# Two Helices Against a Sporulation Regulator: Worked Edits

A phenylalanine on an exposed loop is the most distinctive feature of this site. It is greasy and aromatic, and it has charged neighbours. The target is the Stage 0 sporulation protein A homolog from Bacillota, a relative of the master regulator of spore formation.

Target sequence: MRSNSVILLDSNQGTLEQLVSVIRESKDFQLLHAGEDGDAGIKALLSNKPDVILVSMFLKGTDGCAVIRAAKKTWADVKIIATGVANDDLIERAMREGASYYLVKPFSAETAIERLREQLKEKPIHKDSGIAKRQAVTVDEKISEIFISIGIPPHIKGYGYLREGIKMMMERPGLINRVTRELYPSIAKRFSTSASKVERAIRHAIEVAWNRGRIEAINAIFGARIYLGTEKPTNSEFMALVADKLILESMV

The binder is a 94-residue miniprotein that lies on the site with two helices.

Starting design: SEEEEEAQEIVEAAELLLAILDNLKKIVIYAVDEILSGQYAKEIEEKGGELSDEDRDKIVARYWNLKWKLFQILQRIFKSISKAIIKAADELLQ

Predicted structure:
Amino acid sequence: MRSNSVILLDSNQGTLEQLVSVIRESKDFQLLHAGEDGDAGIKALLSNKPDVILVSMFLKGTDGCAVIRAAKKTWADVKIIATGVANDDLIERAMREGASYYLVKPFSAETAIERLREQLKEKPIHKDSGIAKRQAVTVDEKISEIFISIGIPPHIKGYGYLREGIKMMMERPGLINRVTRELYPSIAKRFSTSASKVERAIRHAIEVAWNRGRIEAINAIFGARIYLGTEKPTNSEFMALVADKLILESMV
Amino acid sequence: SEEEEEAQEIVEAAELLLAILDNLKKIVIYAVDEILSGQYAKEIEEKGGELSDEDRDKIVARYWNLKWKLFQILQRIFKSISKAIIKAADELLQ
Repeated sequence: MRSNSVILLDSNQGTLEQLVSVIRESKDFQLLHAGEDGDAGIKALLSNKPDVILVSMFLKGTDGCAVIRAAKKTWADVKIIATGVANDDLIERAMREGASYYLVKPFSAETAIERLREQLKEKPIHKDSGIAKRQAVTVDEKISEIFISIGIPPHIKGYGYLREGIKMMMERPGLINRVTRELYPSIAKRFSTSASKVERAIRHAIEVAWNRGRIEAINAIFGARIYLGTEKPTNSEFMALVADKLILESMV
Repeated sequence: SEEEEEAQEIVEAAELLLAILDNLKKIVIYAVDEILSGQYAKEIEEKGGELSDEDRDKIVARYWNLKWKLFQILQRIFKSISKAIIKAADELLQ
């Protein structure tokens, strides 16, 4: 019976002991090395190819980033779960060096082993495109949820134009100052149409949601009653408020 | 061992500081959003519902631009502090 080989690196002896116990009780893992020292971990991965590595971002000796870098340099297809606290800089460092997943502390040994199993089932060809595709799908899903809740029909032309415009504004906040001169033409280029048609279709989509009496849904999404009354939002206001909500959610 | 215990304590301290920093960042970001969204809503209400679309677009752009400049500054500050904590911890763990 083939077992998946694993290296476990963590500075916390209690965590290491629990991980080692769960791994040894498993029938699907063979433990190659467990320890708190990054230099010893690198020696271990150079001696025997691990299928997967669980590595803390902080280690005695060389750090977790150096271990990840050495592992990916030596074994391009190795799966790496980095572990650490919820901190954007640690997560960014881990992913940049080649980790495929970041497991946030605190975690149980049972959770960790399940994440290790999930990484070994995942096809390796999607690392770079998967990250970009996952972000776009996640943003698209969040935008779609907002549009469903406020009543913008998915079959009208303005739906796609709005989604693209919101995504562009999230990537380039300065576009709020150049909506007519740059945002609409950029959307129009993507959809092979004209900027004036983009503007009108977006305006129509917002009007559809507004006229369906979905003011309470709009206010609930934005967390304010800014648009209570007789005036629907402008195209710029609507796109900015949706983009603002999504960027804020990504930051917290 | 004593070396293992010391390394573990350094890691625990660094991780606590990074967790505190992350929570503080969230608190500040929410406060900026609340203040600026309230100011935007108040300005729209005070100037009345007869503002032209052009006037409304200028107001939203001003608050949007200010918010994102504040977020850029805050992101750089918190990233700088996070990097300093990580660097100090890594040096102590050498």

The phenylalanine is the target's F58. Binder residues V11, A14, E15 and L18 on helix 1 reach it, as do I86, A89 and L93 on helix 2. Further along, the target offers acids (E231, E237, D244) and a greasy patch (I176, L248, M251, V252). Binder positions up to 45 below are on helix 1, and those from 56 to 93 are on helix 2.

Structures and outcomes alike are computed by a model that judges predicted interfaces; nothing here was measured.

## E4I + K26R + K83M

In the starting design, E4 sits near the target's E36, like charge facing like. K26 packs against V252, and K83 has only slight contact with D89 and R93. What happens when all three change?

Result: The candidate comes out level in the prediction, so the starting design remains the best design so far. I4 now rests on Q13, while R26 keeps V252 and adds a salt bridge to D88. M83 still does little. Perhaps K26R matters little because arginine keeps lysine's positive charge.

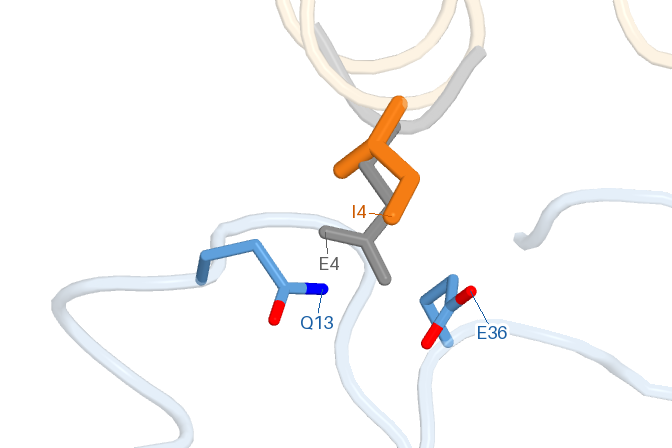
Close-up of E4I, with the old side chain gray, the new one orange and the target's Q13 and E36 blue. The close-ups each come from a single predicted structure, whose polar contacts are dashed; the discussion ignores those that don't recur across predictions.

## Q8N + V60E + W64V

Q8 packs on N12, and V60 on E237. W64 fills a pocket lined by M169, P173, I176, A240, A243 and D244, and hydrogen-bonds to the backbone of P173. Can smaller or more polar side chains serve here?

Result: This candidate is expected to reduce affinity greatly, and the starting design stays. N8 holds N12 and adds a hydrogen bond, but E60 and V64 have no steady contact and the whole pose shifts. A likely factor is that V60E sets a negative charge near E237, though W64V changes at the same time.

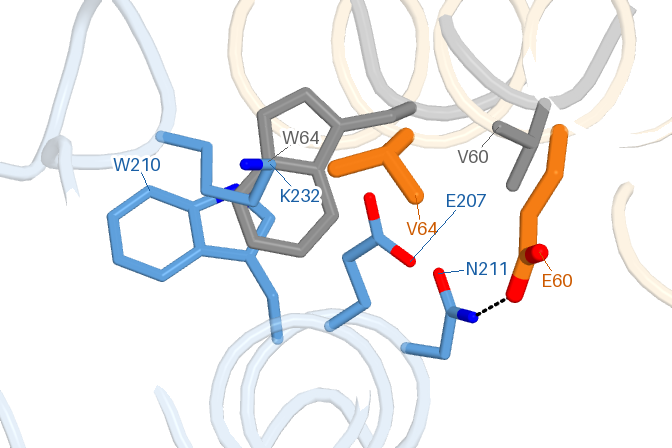
Close-up of W64V and V60E, the old binder laid onto the new pose, with the target's E207, W210, N211 and K232.

## E12Y + K26F + L93N

E12 has only a faint contact with N12. K26 packs on V252. L93 covers F58 and L59, and its backbone hydrogen-bonds to that of G61. Does the site accept two new aromatics and an amide?

Result: The candidate falls far behind in the prediction, and the starting design is kept. F26 still packs on V252, but Y12 and N93 find no steady contact. Swapping greasy L93 for a polar residue beside F58 probably hurts, although the edits cannot be separated.

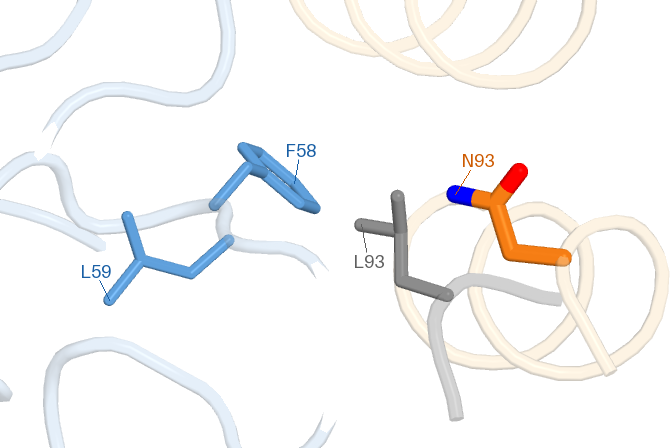
Close-up of L93N, with the target's F58 and L59.

## E12D + F71Y + I86L

E12 again has little to do. F71 packs on M251, and I86 on F58, L90 and R93. Each edit swaps in a close relative. Is that enough to move the prediction?

Result: No real change is expected, and the starting design holds its place. Y71 keeps M251, and L86 keeps all three of its partners; D12 makes no steady contact. Leucine and isoleucine are similar in size and greasiness, which probably explains why position 86 tolerates the exchange.

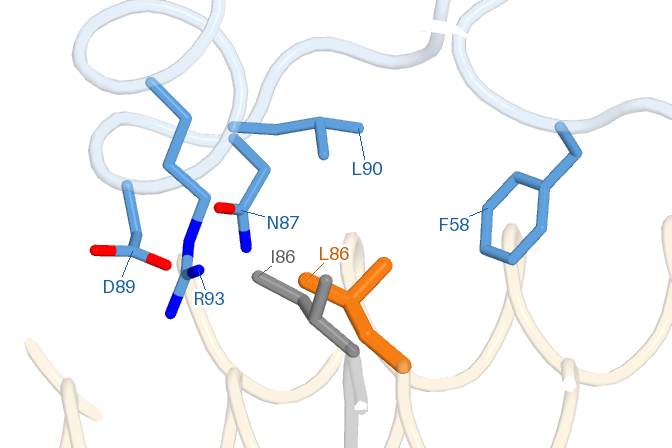
Close-up of I86L, with the target's F58, N87, D89, L90 and R93.

## E4D + L18F + I29P

E4 faces E36. L18 packs on F58, N87 and L90, and I29 on M251. Would a larger ring at 18 and a proline at 29 help?

Result: The candidate is expected to reduce affinity by a wide margin, so the starting design stays. Yet F18 keeps its partners and adds V85, D4 gains a salt bridge to K60, and P29 still touches M251. K25 does lose its salt bridge to D88. The contacts do not settle the matter; proline, which disrupts helices, is one suspect.

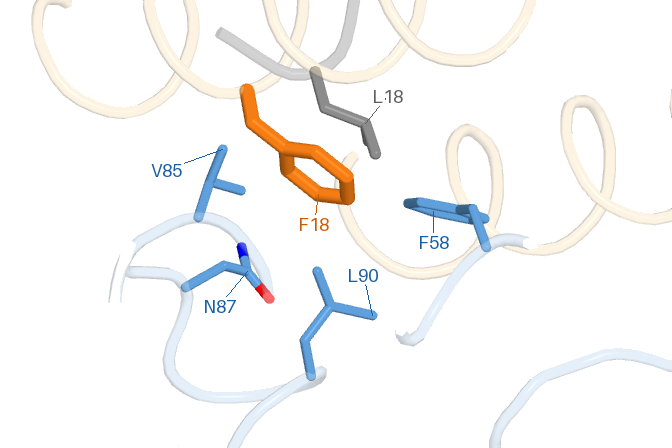
Close-up of L18F, with the target's F58, V85, N87 and L90.

## L18F + D57E + S82T

L18 has the same partners as before. D57 hydrogen-bonds to T234, and S82 hydrogen-bonds to N87 and packs on D89. How does phenylalanine at 18 fare in this company?

Result: Again the candidate lands far behind in the prediction, and the starting design is retained. F18 gains V85, E57 reaches T234 and S236, and T82 bonds to D89 instead of N87. A14 and E15, however, lose their packing on F58. The bulkier ring may crowd its neighbours there, but this is only an inference.

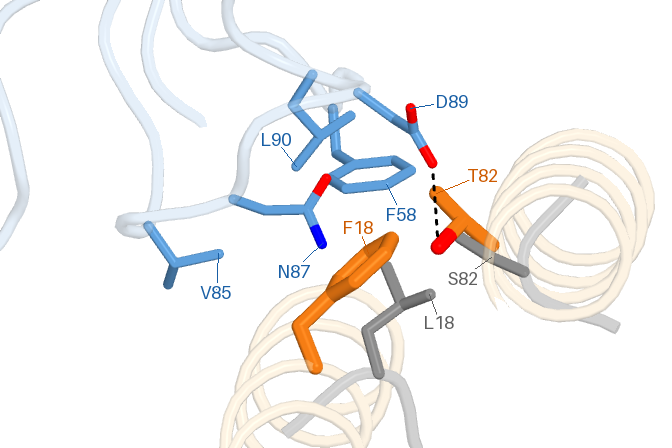
Close-up of L18F and S82T, with the target's F58, V85, N87, D89 and L90.

## A19V + D22Q + Q94R

A19 has no steady contact. D22 lies close to D88, acid near acid. Q94, in the loop at the chain's end, only grazes G61. What do a little more bulk, one charge removed and one added bring?

Result: The candidate comes out ahead in the prediction and becomes the best design so far, carrying V19, Q22 and R94. V19 packs on V85, and Q22 hydrogen-bonds to D88, both side chain and backbone. R94 adds little visible contact. Removing the repulsion between D22 and D88 is a plausible contributor, but no variant isolates it.

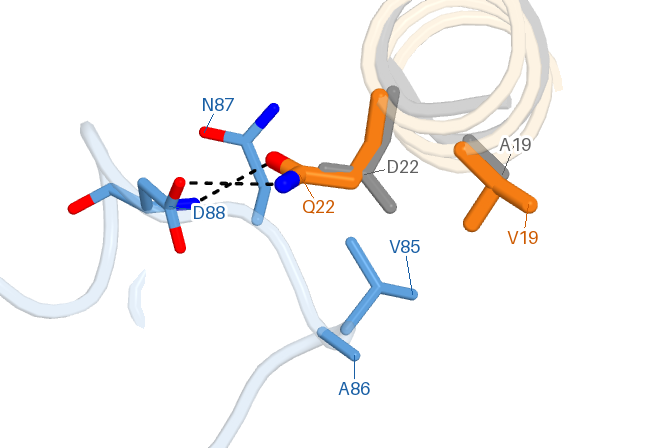
Close-up of D22Q and A19V, with the target's V85, A86, N87 and D88.

## L18R + I44L + R56L

L18 packs on F58, N87 and L90, and its backbone now hydrogen-bonds to N87. I44 skims I226 and E237. R56 forms salt bridges to E231 and E237. What follows if the charge moves from 56 to 18?

Result: A large loss of affinity is expected, and the A19V + D22Q + Q94R design stays best. The model finds no trustworthy placement, so new contacts cannot be read. R56L removes a positive charge facing two acids, a probable part of the cost.

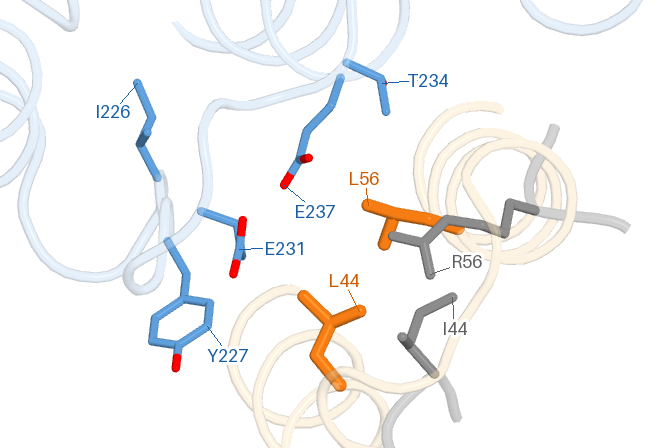
Close-up of R56L and I44L, with the target's I226, Y227, E231, T234 and E237.

## L18Y + K26W + N65S

L18 and K26 keep their earlier roles, against F58 and V252 respectively. N65 hydrogen-bonds to N177. Can two large aromatics and a shorter polar residue replace them?

Result: The candidate trails far behind in the prediction, and the best design so far is unchanged. With no dependable pose, its contacts remain unknown. The extra bulk at 18 and 26 may be hard to fit, but the three edits are not separated.

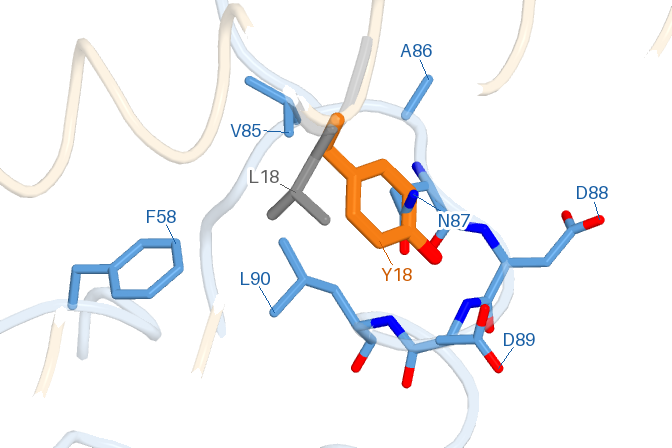
Close-up of L18Y, the variant laid onto the earlier design's pose, with the target's F58, V85, A86, N87, D88, D89 and L90.

## W64I + K83E + D90N

W64 still fills its pocket, now also touching I247. K83 barely meets R93. D90 sits by D63, another pair of like charges. Does a smaller greasy residue at 64 suffice alongside these charge changes?

Result: This candidate is expected to enhance affinity and becomes the best design so far, adding I64, E83 and N90. I64 keeps only I176, A240 and D244, while N90 hydrogen-bonds to D63 and Y63 to D244. Easing the repulsion at D63 may help, but credit belongs to the set.

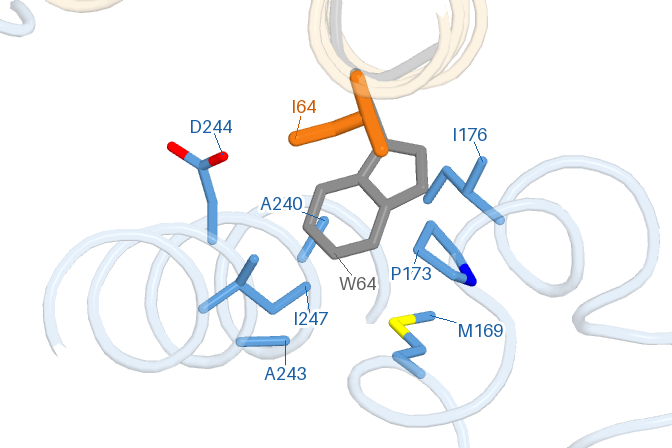
Close-up of W64I, with the target's M169, P173, I176, A240, A243, D244 and I247.

## Q8M + E15I + D33E

Q8 packs on N12. E15 packs on F58, V85 and K105, with a salt bridge to K105. D33 lies near D244 and packs on L248. What if 8 and 15 turn greasy?

Result: The candidate drops far behind in the prediction, so the W64I + K83E + D90N design stands. M8 hardly meets N12, I15 keeps only V85, and E33 behaves like D33. Losing E15's contacts with F58 and K105 together may be costly.

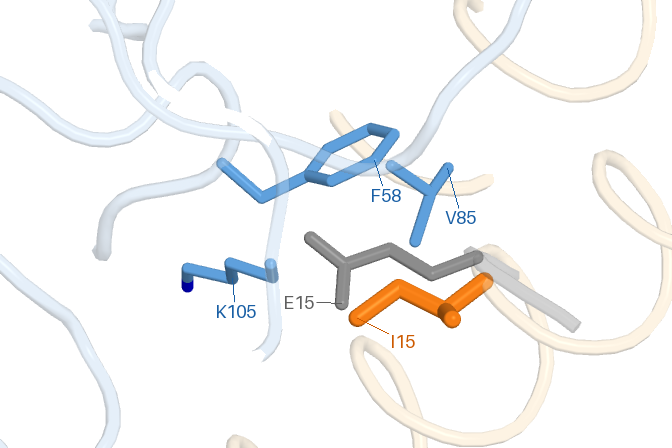
Close-up of E15I, with the target's F58, V85 and K105.

## E15W + R56I + N65T

E15 bridges to K105, R56 to E231 and E237, and N65 hydrogen-bonds to N177. Can greasy residues take over the two charged positions?

Result: Affinity is expected to fall sharply, and the best design so far is kept. No reliable pose emerges to show new contacts. R56I leaves the two target acids without their positive partner, which probably contributes.

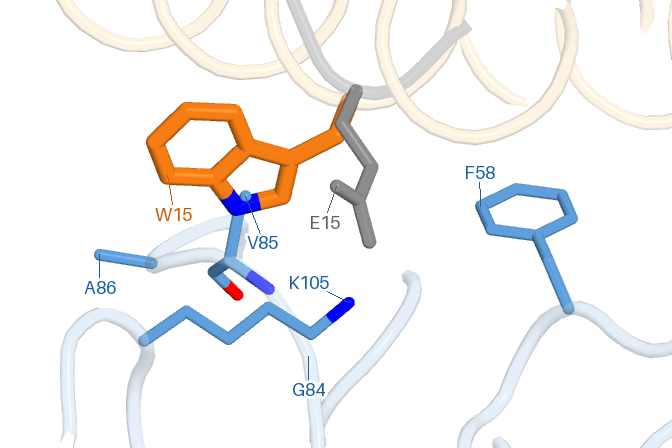
Close-up of E15W, the variant laid onto the earlier design's pose, with the target's F58, G84, V85, A86 and K105.

## E4D + E45K + R94M

E4 packs on Q13 and E36 despite the like charge. E45 grazes Y227, and R94 lightly touches G61, T62 and D63. Do these peripheral positions have leverage?

Result: The prediction is essentially a tie, and the best design so far does not change. D4 gains a salt bridge to K60 but stays near E36, K45 has no steady contact, and M94 packs on G61. Position 4 keeps its negative charge, so little change there is unsurprising.

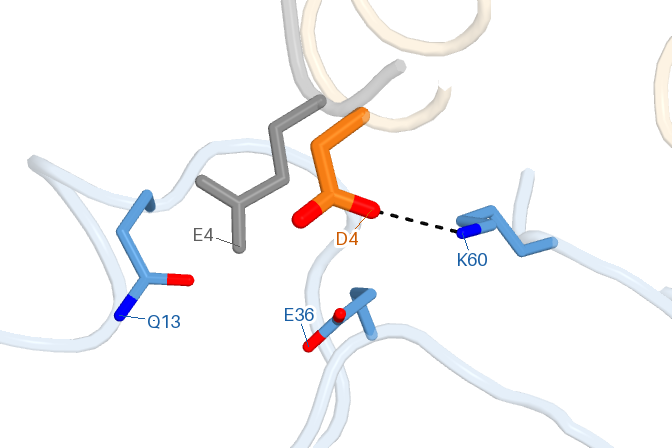
Close-up of E4D, with the target's Q13, E36 and K60.

## Y63A + F78V + I86P

Y63 packs on L241 and hydrogen-bonds to D244. F78 barely reaches D89. I86 packs on F58, L90 and R93. What do two trimmed aromatics and a proline do?

Result: The candidate comes out behind in the prediction, and the best design so far remains. A63 has no steady contact, V78 is as marginal as F78, and P86 keeps only F58. Alanine is too small to replace tyrosine's contacts, a likely share of the loss.

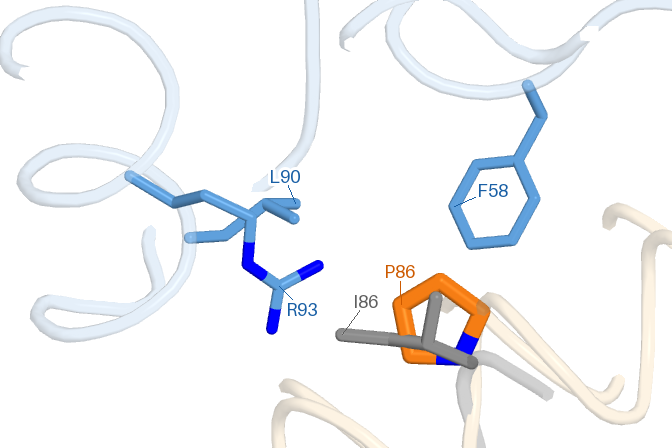
Close-up of I86P, with the target's F58, L90 and R93.

## R56F + K67Y + I86V

R56 pairs with E231 and E237, K67 forms a salt bridge to D244, and I86 packs as before. Can aromatic rings stand in for two positive charges?

Result: The candidate is far behind in the prediction, and the best design so far survives. Its pose is too uncertain to interpret. Losing both positive charges opposite target acids is a reasonable suspect.

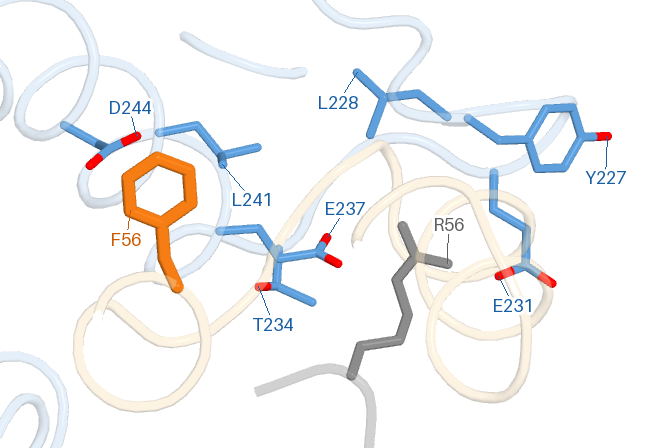
Close-up of R56F, the variant laid onto the earlier design's pose, with the target's Y227, L228, E231, T234, E237, L241 and D244.

## E15Q + R56K + D57N

E15, R56 and D57 hold K105, the E231/E237 pair and T234 respectively. Each edit keeps a polar side chain. Is that enough?

Result: The candidate is predicted to be on a par, so the best design so far is not replaced. Q15 loses the salt bridge but keeps F58 and V85. K56 retains E231's salt bridge and packs on E237, and N57 still bonds to T234. Keeping the positive charge at 56 probably helps.

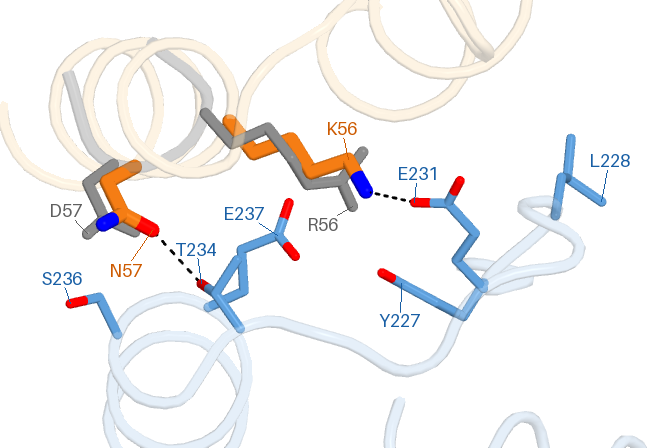
Close-up of R56K and D57N, with the target's Y227, L228, E231, T234, S236 and E237.

## The final design

The overall best is the start plus A19V + D22Q + Q94R + W64I + K83E + D90N, and it is predicted to bind far better than the start.

Final sequence: SEEEEEAQEIVEAAELLLVILQNLKKIVIYAVDEILSGQYAKEIEEKGGELSDEDRDKIVARYINLKWKLFQILQRIFKSISEAIIKAANELLR

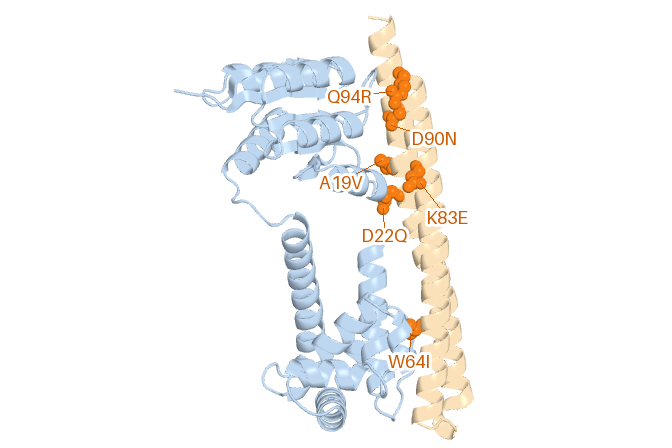
The whole final complex, target pale blue and binder pale orange, with side chains that differ from the start as orange spheres.

## What this target wants from a binder

Around the target's F58, the predictions favor greasy side chains of moderate size. Leucine is the safest choice at binder position 18: phenylalanine, tyrosine and arginine appear only in candidates far behind, though always with other edits. Position 86 takes isoleucine or leucine; proline and valine came in losing groups. L93 looks worth keeping greasy.

Facing E231 and E237, position 56 seems to want a positive charge. Lysine sits in a candidate that ties, while leucine, isoleucine and phenylalanine sit in ones far behind. K67, opposite D244, fits the same pattern on thinner evidence. At 26, arginine is tolerated, whereas phenylalanine and tryptophan came in poor company.

At 15, a polar residue that still reaches F58 and V85 appears sufficient; isoleucine and tryptophan do not fare well. At 64, isoleucine belongs to a winning set and valine to a losing one, so filling the pocket partway may be enough.

Finally, avoid placing acids beside the target's acids. Neutral amides at 22 and 90, near D88 and D63, both arrived in sets predicted to improve binding, though neither was tested alone.